The starting design was a 112-residue nanobody, modelled against a patch of helices and loops on thiamine phosphate synthase from Aquirufa. Structures and binding changes alike were predicted by computer, not measured at the bench.

Target sequence: MRKEMLGGIYLILDITMDKVELLNKLNEIIQEEIAAVQIWDNFQLDDTKLELIQEIIQMCHQNGIPVLINNQWELLGLTQLDGVHWDKIPADIQKIQQACSQDILWGITSNNDLSVVQEAKKNGFDYISFCSMFPSSTANSCDLVRFDVVQAASEMTSIPIYLAGGIKPENLDLLNELPYTGIALVSGIMSSDQPREAIKKYQLNIKK

Starting nanobody: EVQLVESGGGLVQAGGSLRLSCVASGIIISLYAIAWYRQPPGNERDWVATIFRKSIAYADSVKGRFTVSRDNAKNTLYLQMNSLEPEDTATYYCWDQNNDIWGQGTLVTVSS

Structure prediction before any mutation:
Amino acid sequence: MRKEMLGGIYLILDITMDKVELLNKLNEIIQEEIAAVQIWDNFQLDDTKLELIQEIIQMCHQNGIPVLINNQWELLGLTQLDGVHWDKIPADIQKIQQACSQDILWGITSNNDLSVVQEAKKNGFDYISFCSMFPSSTANSCDLVRFDVVQAASEMTSIPIYLAGGIKPENLDLLNELPYTGIALVSGIMSSDQPREAIKKYQLNIKK
Amino acid sequence: EVQLVESGGGLVQAGGSLRLSCVASGIIISLYAIAWYRQPPGNERDWVATIFRKSIAYADSVKGRFTVSRDNAKNTLYLQMNSLEPEDTATYYCWDQNNDIWGQGTLVTVSS
Repeated sequence: MRKEMLGGIYLILDITMDKVELLNKLNEIIQEEIAAVQIWDNFQLDDTKLELIQEIIQMCHQNGIPVLINNQWELLGLTQLDGVHWDKIPADIQKIQQACSQDILWGITSNNDLSVVQEAKKNGFDYISFCSMFPSSTANSCDLVRFDVVQAASEMTSIPIYLAGGIKPENLDLLNELPYTGIALVSGIMSSDQPREAIKKYQLNIKK
Repeated sequence: EVQLVESGGGLVQAGGSLRLSCVASGIIISLYAIAWYRQPPGNERDWVATIFRKSIAYADSVKGRFTVSRDNAKNTLYLQMNSLEPEDTATYYCWDQNNDIWGQGTLVTVSS
């Protein structure tokens, strides 16, 4: 059965982080209402990483939280991952989708080029994530997204919109002027010594 | 075609106040996210504050001391800076985030 992505916080995990630290923080975080977890593809796959991915999936699924993989769709065949988040829609996306269960969630990073929104509609994508909404010092290749592009996208489609990049508790209120379903976060939560408190700061300002 | 022109910078003693202006042409500033940034000498640009529609956000370092306001009739954004500290010394820029247009900047020097 296909898992639903609720609005709110979409957490992105760097699994190159120390395993014990990562799992302890994740265990605290999944006690909160989390829309989904995404495993960032900044790692090299080996048996240790595959076991870690399977542990993450088990923990999240016990709390009804879907887990997606960034780009590496082949892992769907080795794991119980719930979906794939693409940085770019591959040319053969329809063949990939036909080879996968109909329960798989499909997400895409968008930018200022609204043709990405039209491709997401055409290919039946489950959500669109805009990156980056604010300047960020993190190693992030996303260009800055114009706020009017997000507004235009919401008028083109009913596909859920997530906002990402440079989002902090102090600037989140600005985004509440825009139509979005949730926000995607990486370091703002997982770099904190108190990840539940970090999540609550964002939750206080999220659009209801 | 879109232009932002900052003014109001100068030399002020610590504890003092200044008001900066950013006059826009080629856009209607009430429709877009417009920000104040500052660049201390020899450093990167730091975010100060942003106004978008009815919402205003401030960096923690200036919250409570700096106030953003907008005069739609003059198409002008203001930054009221109170309780200035030497660490506030910087070139202040306004930025139209939507069109990615920067002004030329106005220098603020806070003397101890």

Residues are numbered sequentially along each chain, not by an antibody scheme. The nanobody's CDR2 lay against target L174 and E177, with T50 and A57 on the leucine, R53 on the glutamate and S55 on both. Binder F52 spanned target F147, E177 and L178, and A33 of CDR1 also met F147. In CDR3, W95 rested on target P135 and L144, while Q97 and N98 hydrogen-bonded to the target's backbone. From the framework, W47 touched target E170 and N171, and D60 sat near the like charge of E170.

The first mutant carried N98D. The asparagine had leaned on target R146 and hydrogen-bonded to the backbone of F147. The predicted affinity conferred by N98D trailed that of the starting design, and the edit was dropped. The mutant could not be placed reliably, so no contacts explained the loss, though repulsion from nearby target D148 was one possibility.

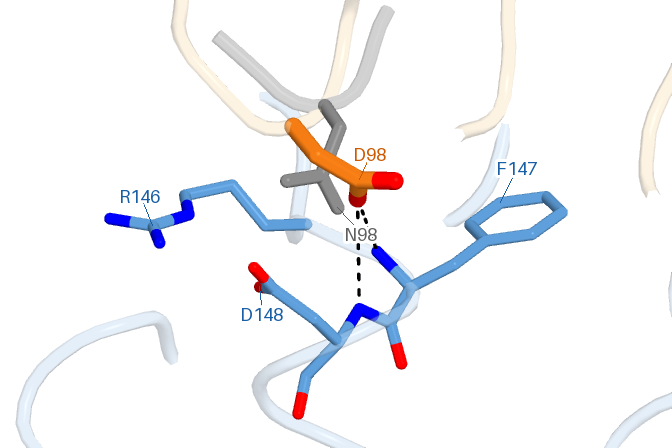
N98D beside target R146, F147 and D148, with the old side chain in gray, the new one in orange and target residues in blue. Here and below, any dashes link polar atoms that lie close in one sampled model; some don't hold up in repeat predictions, and the text doesn't count them.

S55T changed the CDR2 serine that touched target L174 and E177 and hydrogen-bonded to E177 through both backbone and side chain. Computed affinity after S55T stood above that of the start, making this the best design so far. Threonine kept those bonds and also reached target D173, while binder R53 gained a hydrogen bond to target Q151. The extra methyl group probably added packing without sacrificing the hydroxyl.

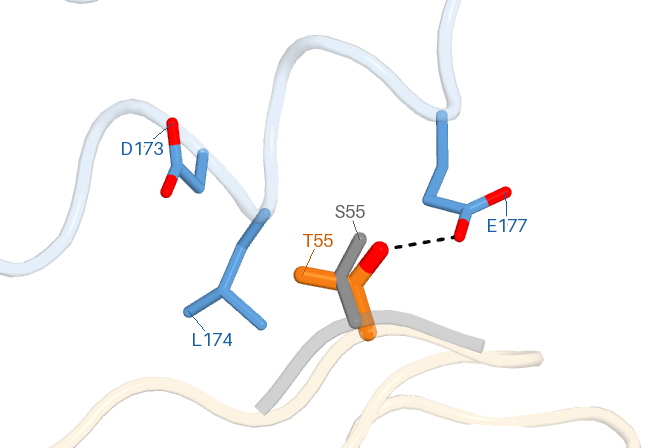
S55T beside target D173, L174 and E177.

N98K replaced an asparagine that, in the S55T design, simply lay against target R146. Summed up briefly, the prediction was far worse. The lysine formed a salt bridge with target D148 and a backbone hydrogen bond to R146. However, binder W95 left target P135, and binder Q97 traded its bond to the backbone of target M133 for bonds to V145 and F147. An attractive charge pair apparently could not pay for rearranging the rest of CDR3.

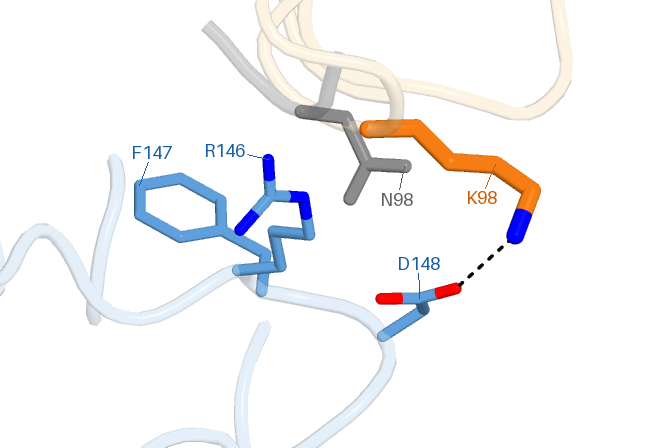
N98K with target R146, F147 and D148.

R53N and K54R were made together in CDR2. R53 had touched target E177 and hydrogen-bonded to its backbone and to Q151, while the backbone of K54 bonded to E177. The pair appeared to impair predicted binding severely. No dependable pose emerged; asparagine may have been too short to do the arginine's work, but the two edits could not be judged separately.

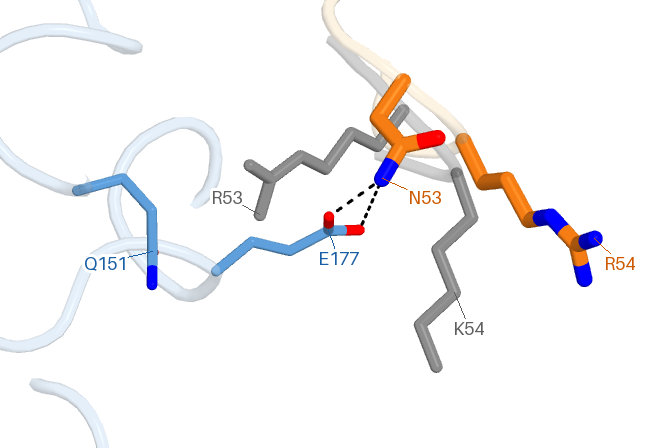
R53N and K54R near target Q151 and E177.

T55G removed the side chain that touched target D173, L174 and E177 and hydrogen-bonded to the glutamate. Modelling suggested much poorer binding than with threonine and left the nanobody's placement uncertain. Glycine offers neither a hydroxyl nor side-chain packing, and it may also have loosened the loop.

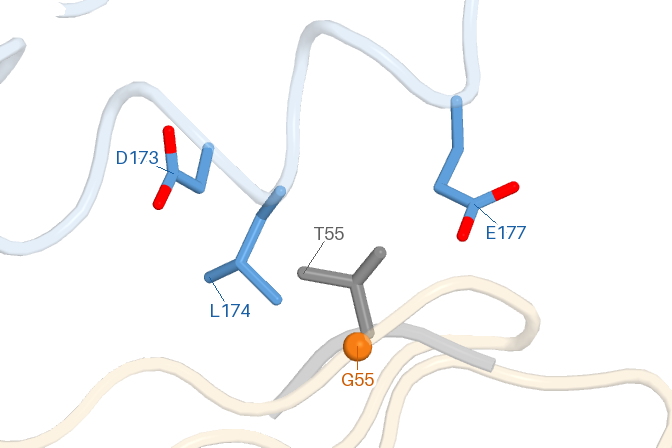
T55G laid onto the earlier design's pose, with target D173, L174 and E177.

A33P altered the CDR1 alanine that rested on target F147. The predicted affinity it conferred exceeded that of the best design so far, so A33P was carried forward with S55T. Proline touched the same phenylalanine, and binder R53 lost its bond to target Q151, so the contacts did not explain the gain. Because its ring restricts the backbone, proline may have held CDR1 in a suitable shape.

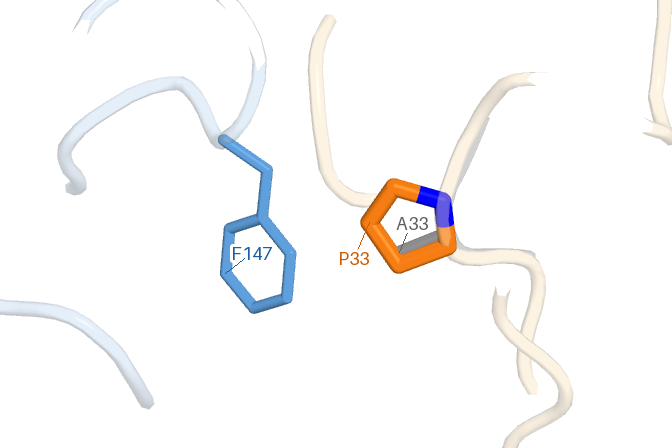
A33P next to target F147.

The next mutant combined Y32K and N98P. In the best design so far, Y32 lay against target D148, while N98 touched target R146 and hydrogen-bonded to D148 and the backbone of F147. Expected affinity after these edits stood far below that design's, with no trustworthy pose. Proline lacks both asparagine's polar side chain and a backbone NH, but losing the tyrosine's ring could also have been responsible.

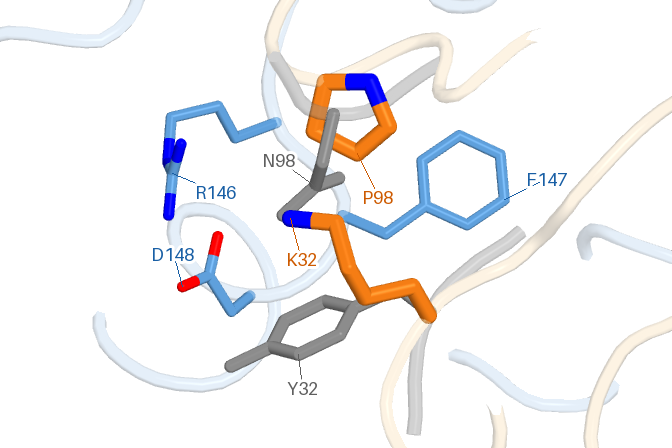
N98P and Y32K laid onto the earlier design's pose, with target R146, F147 and D148.

P33E and R53G replaced the proline on target F147 and the arginine that touched target E177 and bonded to its backbone. In short, predicted binding was much worse. The complex was too uncertain to read. Placing a charge against a hydrophobic ring and stripping away the arginine were both plausible costs, and neither was tested alone.

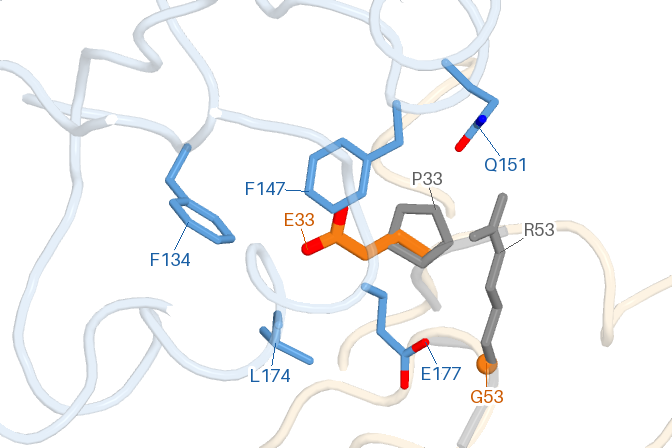
P33E and R53G laid onto the earlier design's pose, with target F134, F147, Q151, L174 and E177.

P33L exchanged the same proline, still resting on target F147, for leucine. This edit appeared to weaken modelled binding greatly, and no reliable arrangement was found. Hydrophobicity alone seemed insufficient here: the position probably needed a compact residue, a constrained backbone or both.

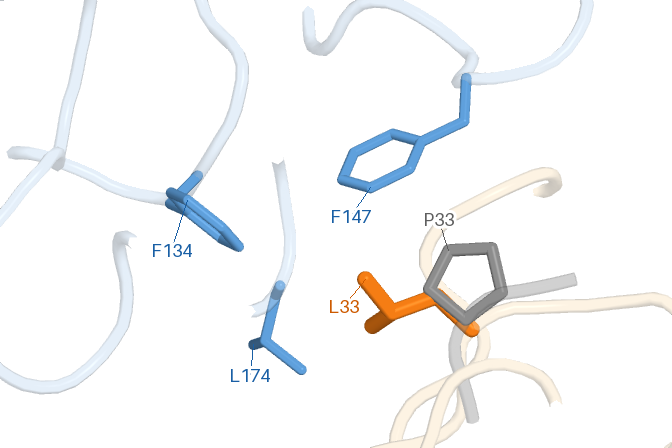
P33L among target F134, F147 and L174.

F52L changed the CDR2 phenylalanine that spanned target F147, E177 and L178. The calculation suggested far poorer binding than for the best design so far. Without a credible pose the new contacts were unknown, but a branched leucine likely could not cover the surface that the broad, flat ring had.

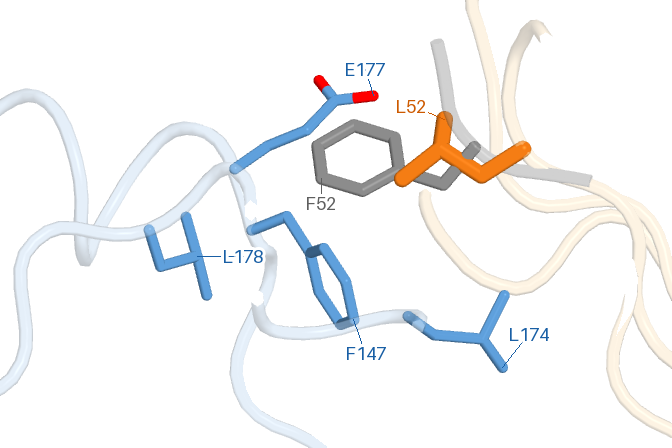
F52L among target F147, L174, E177 and L178.

T50M and N98D came as a pair. T50 had touched target L174, while N98 lay on target R146 and bonded to D148 and the backbone of F147. The computed affinity conferred by the pair exceeded that of the best design so far, and both joined A33P and S55T. Methionine stayed on target L174, perhaps as a better hydrophobic partner. The aspartate touched target R146 and F147, bonded through its own backbone to R146, and hydrogen-bonded to the backbones of F147 and D148, despite the latter's like charge. Binder R53 also regained its bond to target Q151.

A carboxylate is well suited to accepting bonds from backbone NH groups, which may have helped. Yet N98D alone had lowered predicted affinity in the starting design, and T50M was never tried alone. Either the aspartate's effect depended on the other edits, or methionine outweighed its cost.

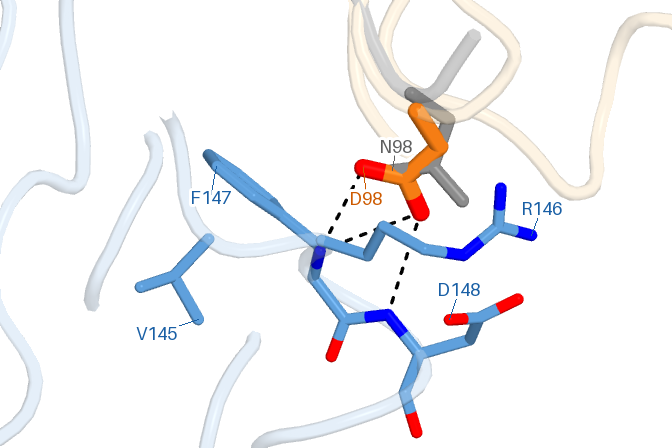
N98D beside target V145, R146, F147 and D148.

P33A returned the proline on target F147 to the original alanine. Predicted affinity after this reversal stood far below that of the best design so far. Alanine still touched F147, but binder D98 lost its hydrogen bonds to target R146 and the backbone of D148. The proline's value therefore seemed partly indirect, perhaps in helping to seat CDR3.

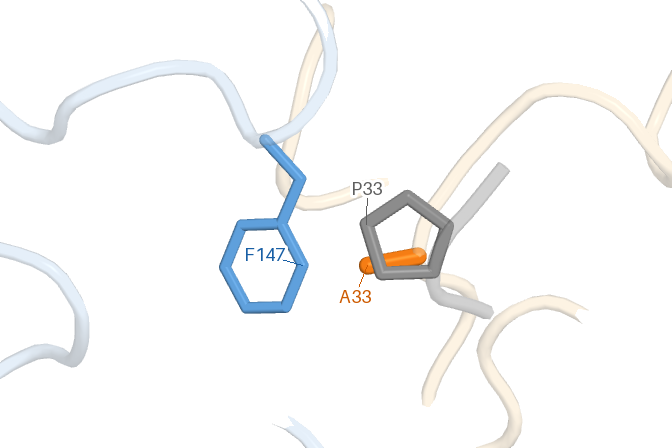
P33A next to target F147.

A57S added a hydroxyl to the CDR2 alanine lying on target L174. In a word, the prediction was worse. Serine kept the contact, so the contacts alone gave no reason, although a polar group may have been a poorer neighbor for leucine.

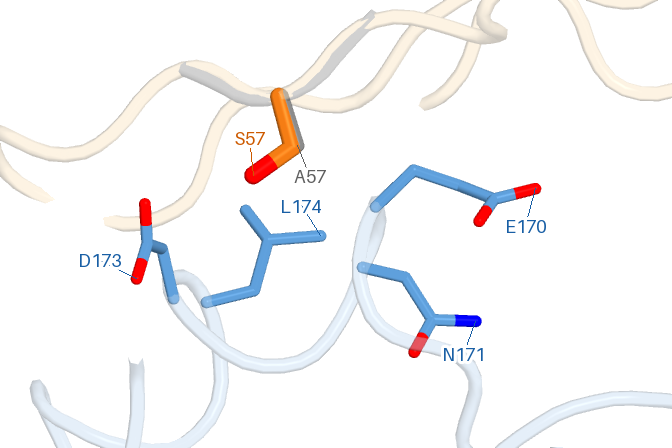
A57S with target E170, N171, D173 and L174.

T55M replaced the threonine that touched target D173, L174 and E177 and hydrogen-bonded to E177. It appeared to impair computed binding. Methionine touched the same residues but made no hydrogen bonds to them, and the bonds from binder K54 to target E177 and from binder R53 to target Q151 also vanished. Taken with serine, threonine and glycine, this implied that packing helped here but worked best alongside a hydroxyl.

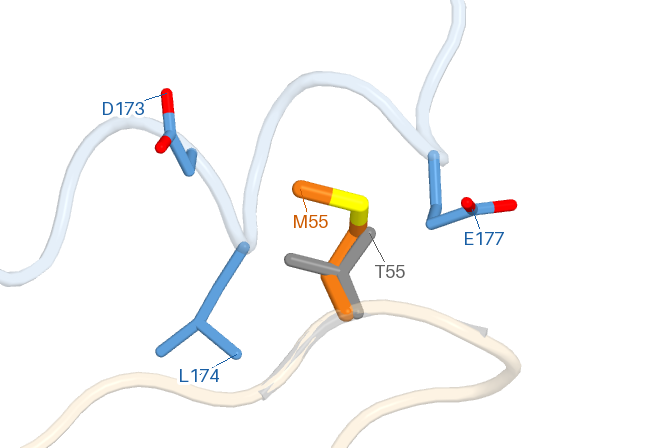
T55M beside target D173, L174 and E177.

Q97R changed the CDR3 glutamine that bonded to the backbone of target M133 and rested on L144. Modelling suggested much poorer binding. Arginine kept the M133 bond, added one to the backbone of target V145 and shifted its packing to F147. Meanwhile binder W95 left target P135, binder D98 lost its backbone bond to target R146, and binder R53 lost its bond to target Q151. As with N98K, a long cationic side chain seemed to gain local contacts at its neighbors' expense.

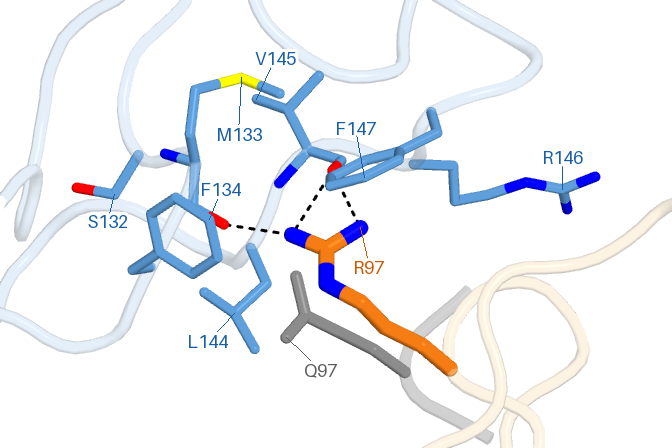
Q97R among target M133, L144, V145, R146 and F147.

F52Y and D98W altered both the ring spanning target F147, E177 and L178 and the aspartate bonded to target R146, F147 and D148. The predicted affinity they conferred trailed far behind that of the best design so far, and the pose was unresolved. Tryptophan's bulk or tyrosine's hydroxyl might have been hard to accommodate, but this mutant could not distinguish them.

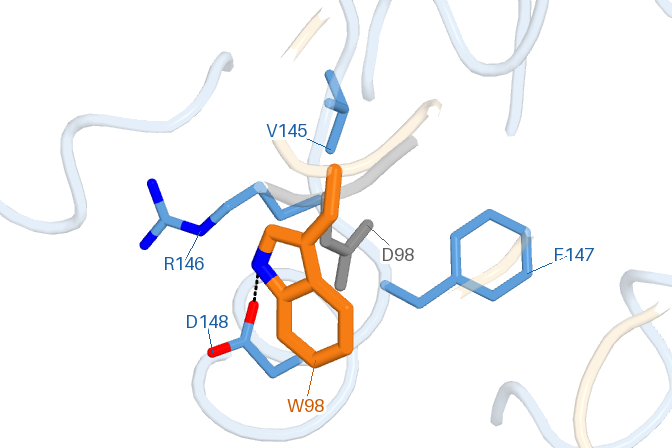
D98W with target V145, R146, F147 and D148.

D98I changed only that aspartate, with its hydrogen bonds to target R146, F147 and D148. Modelled affinity after D98I stood far below that of the best design so far. No convincing placement was obtained, possibly because isoleucine's side chain could not bond to the target's backbone.

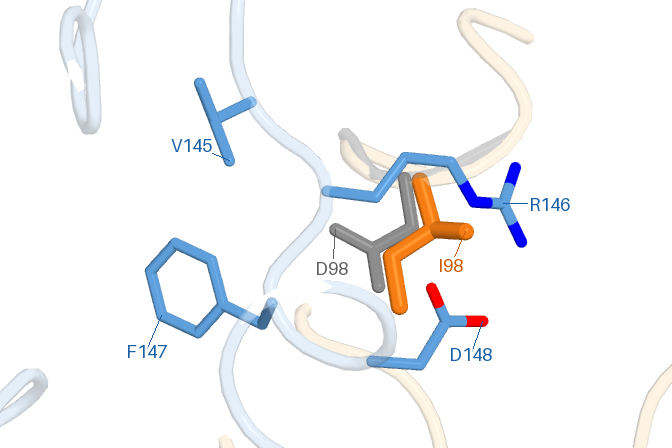
D98I laid onto the earlier design's pose, with target V145, R146, F147 and D148.

The best design overall carried A33P, T50M, S55T and N98D. It was predicted to bind far better than the start, with moderate confidence in its modelled interface.

Final nanobody: EVQLVESGGGLVQAGGSLRLSCVASGIIISLYPIAWYRQPPGNERDWVAMIFRKTIAYADSVKGRFTVSRDNAKNTLYLQMNSLEPEDTATYYCWDQDNDIWGQGTLVTVSS

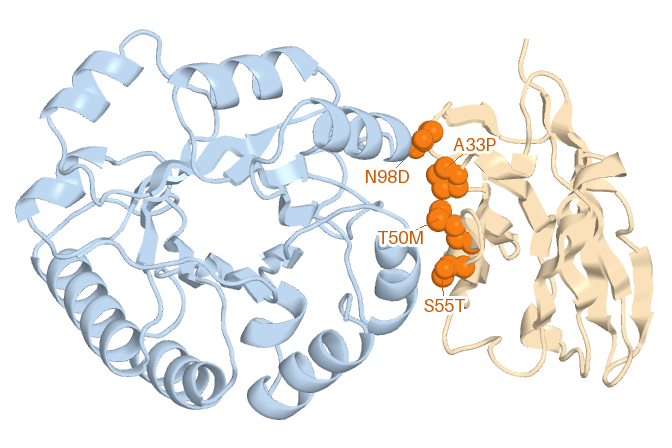
The whole final complex, with the target in pale blue, the binder in pale orange and side chains that differ from the start as orange spheres.

The predictions favored a binder that covered target F147, L174 and L178 with well-fitted nonpolar side chains: compact proline at 33, phenylalanine at 52 and alanine at 57. Around that patch they favored short polar residues, with threonine at 55 bonding to target E177 and aspartate at 98 facing the backbone of target F147 and D148. That aspartate was favored only when introduced with methionine at 50, in a design already carrying P33 and T55. Binder R53, W95 and Q97 completed the main contacts, although W95 was never varied.

The predictions argued against leucine at 33 or 52, losing the hydroxyl at 55, adding one at 57, and isoleucine at 98. They also disfavored long positive side chains at 97 and 98, whose new bonds came with losses elsewhere in the interface.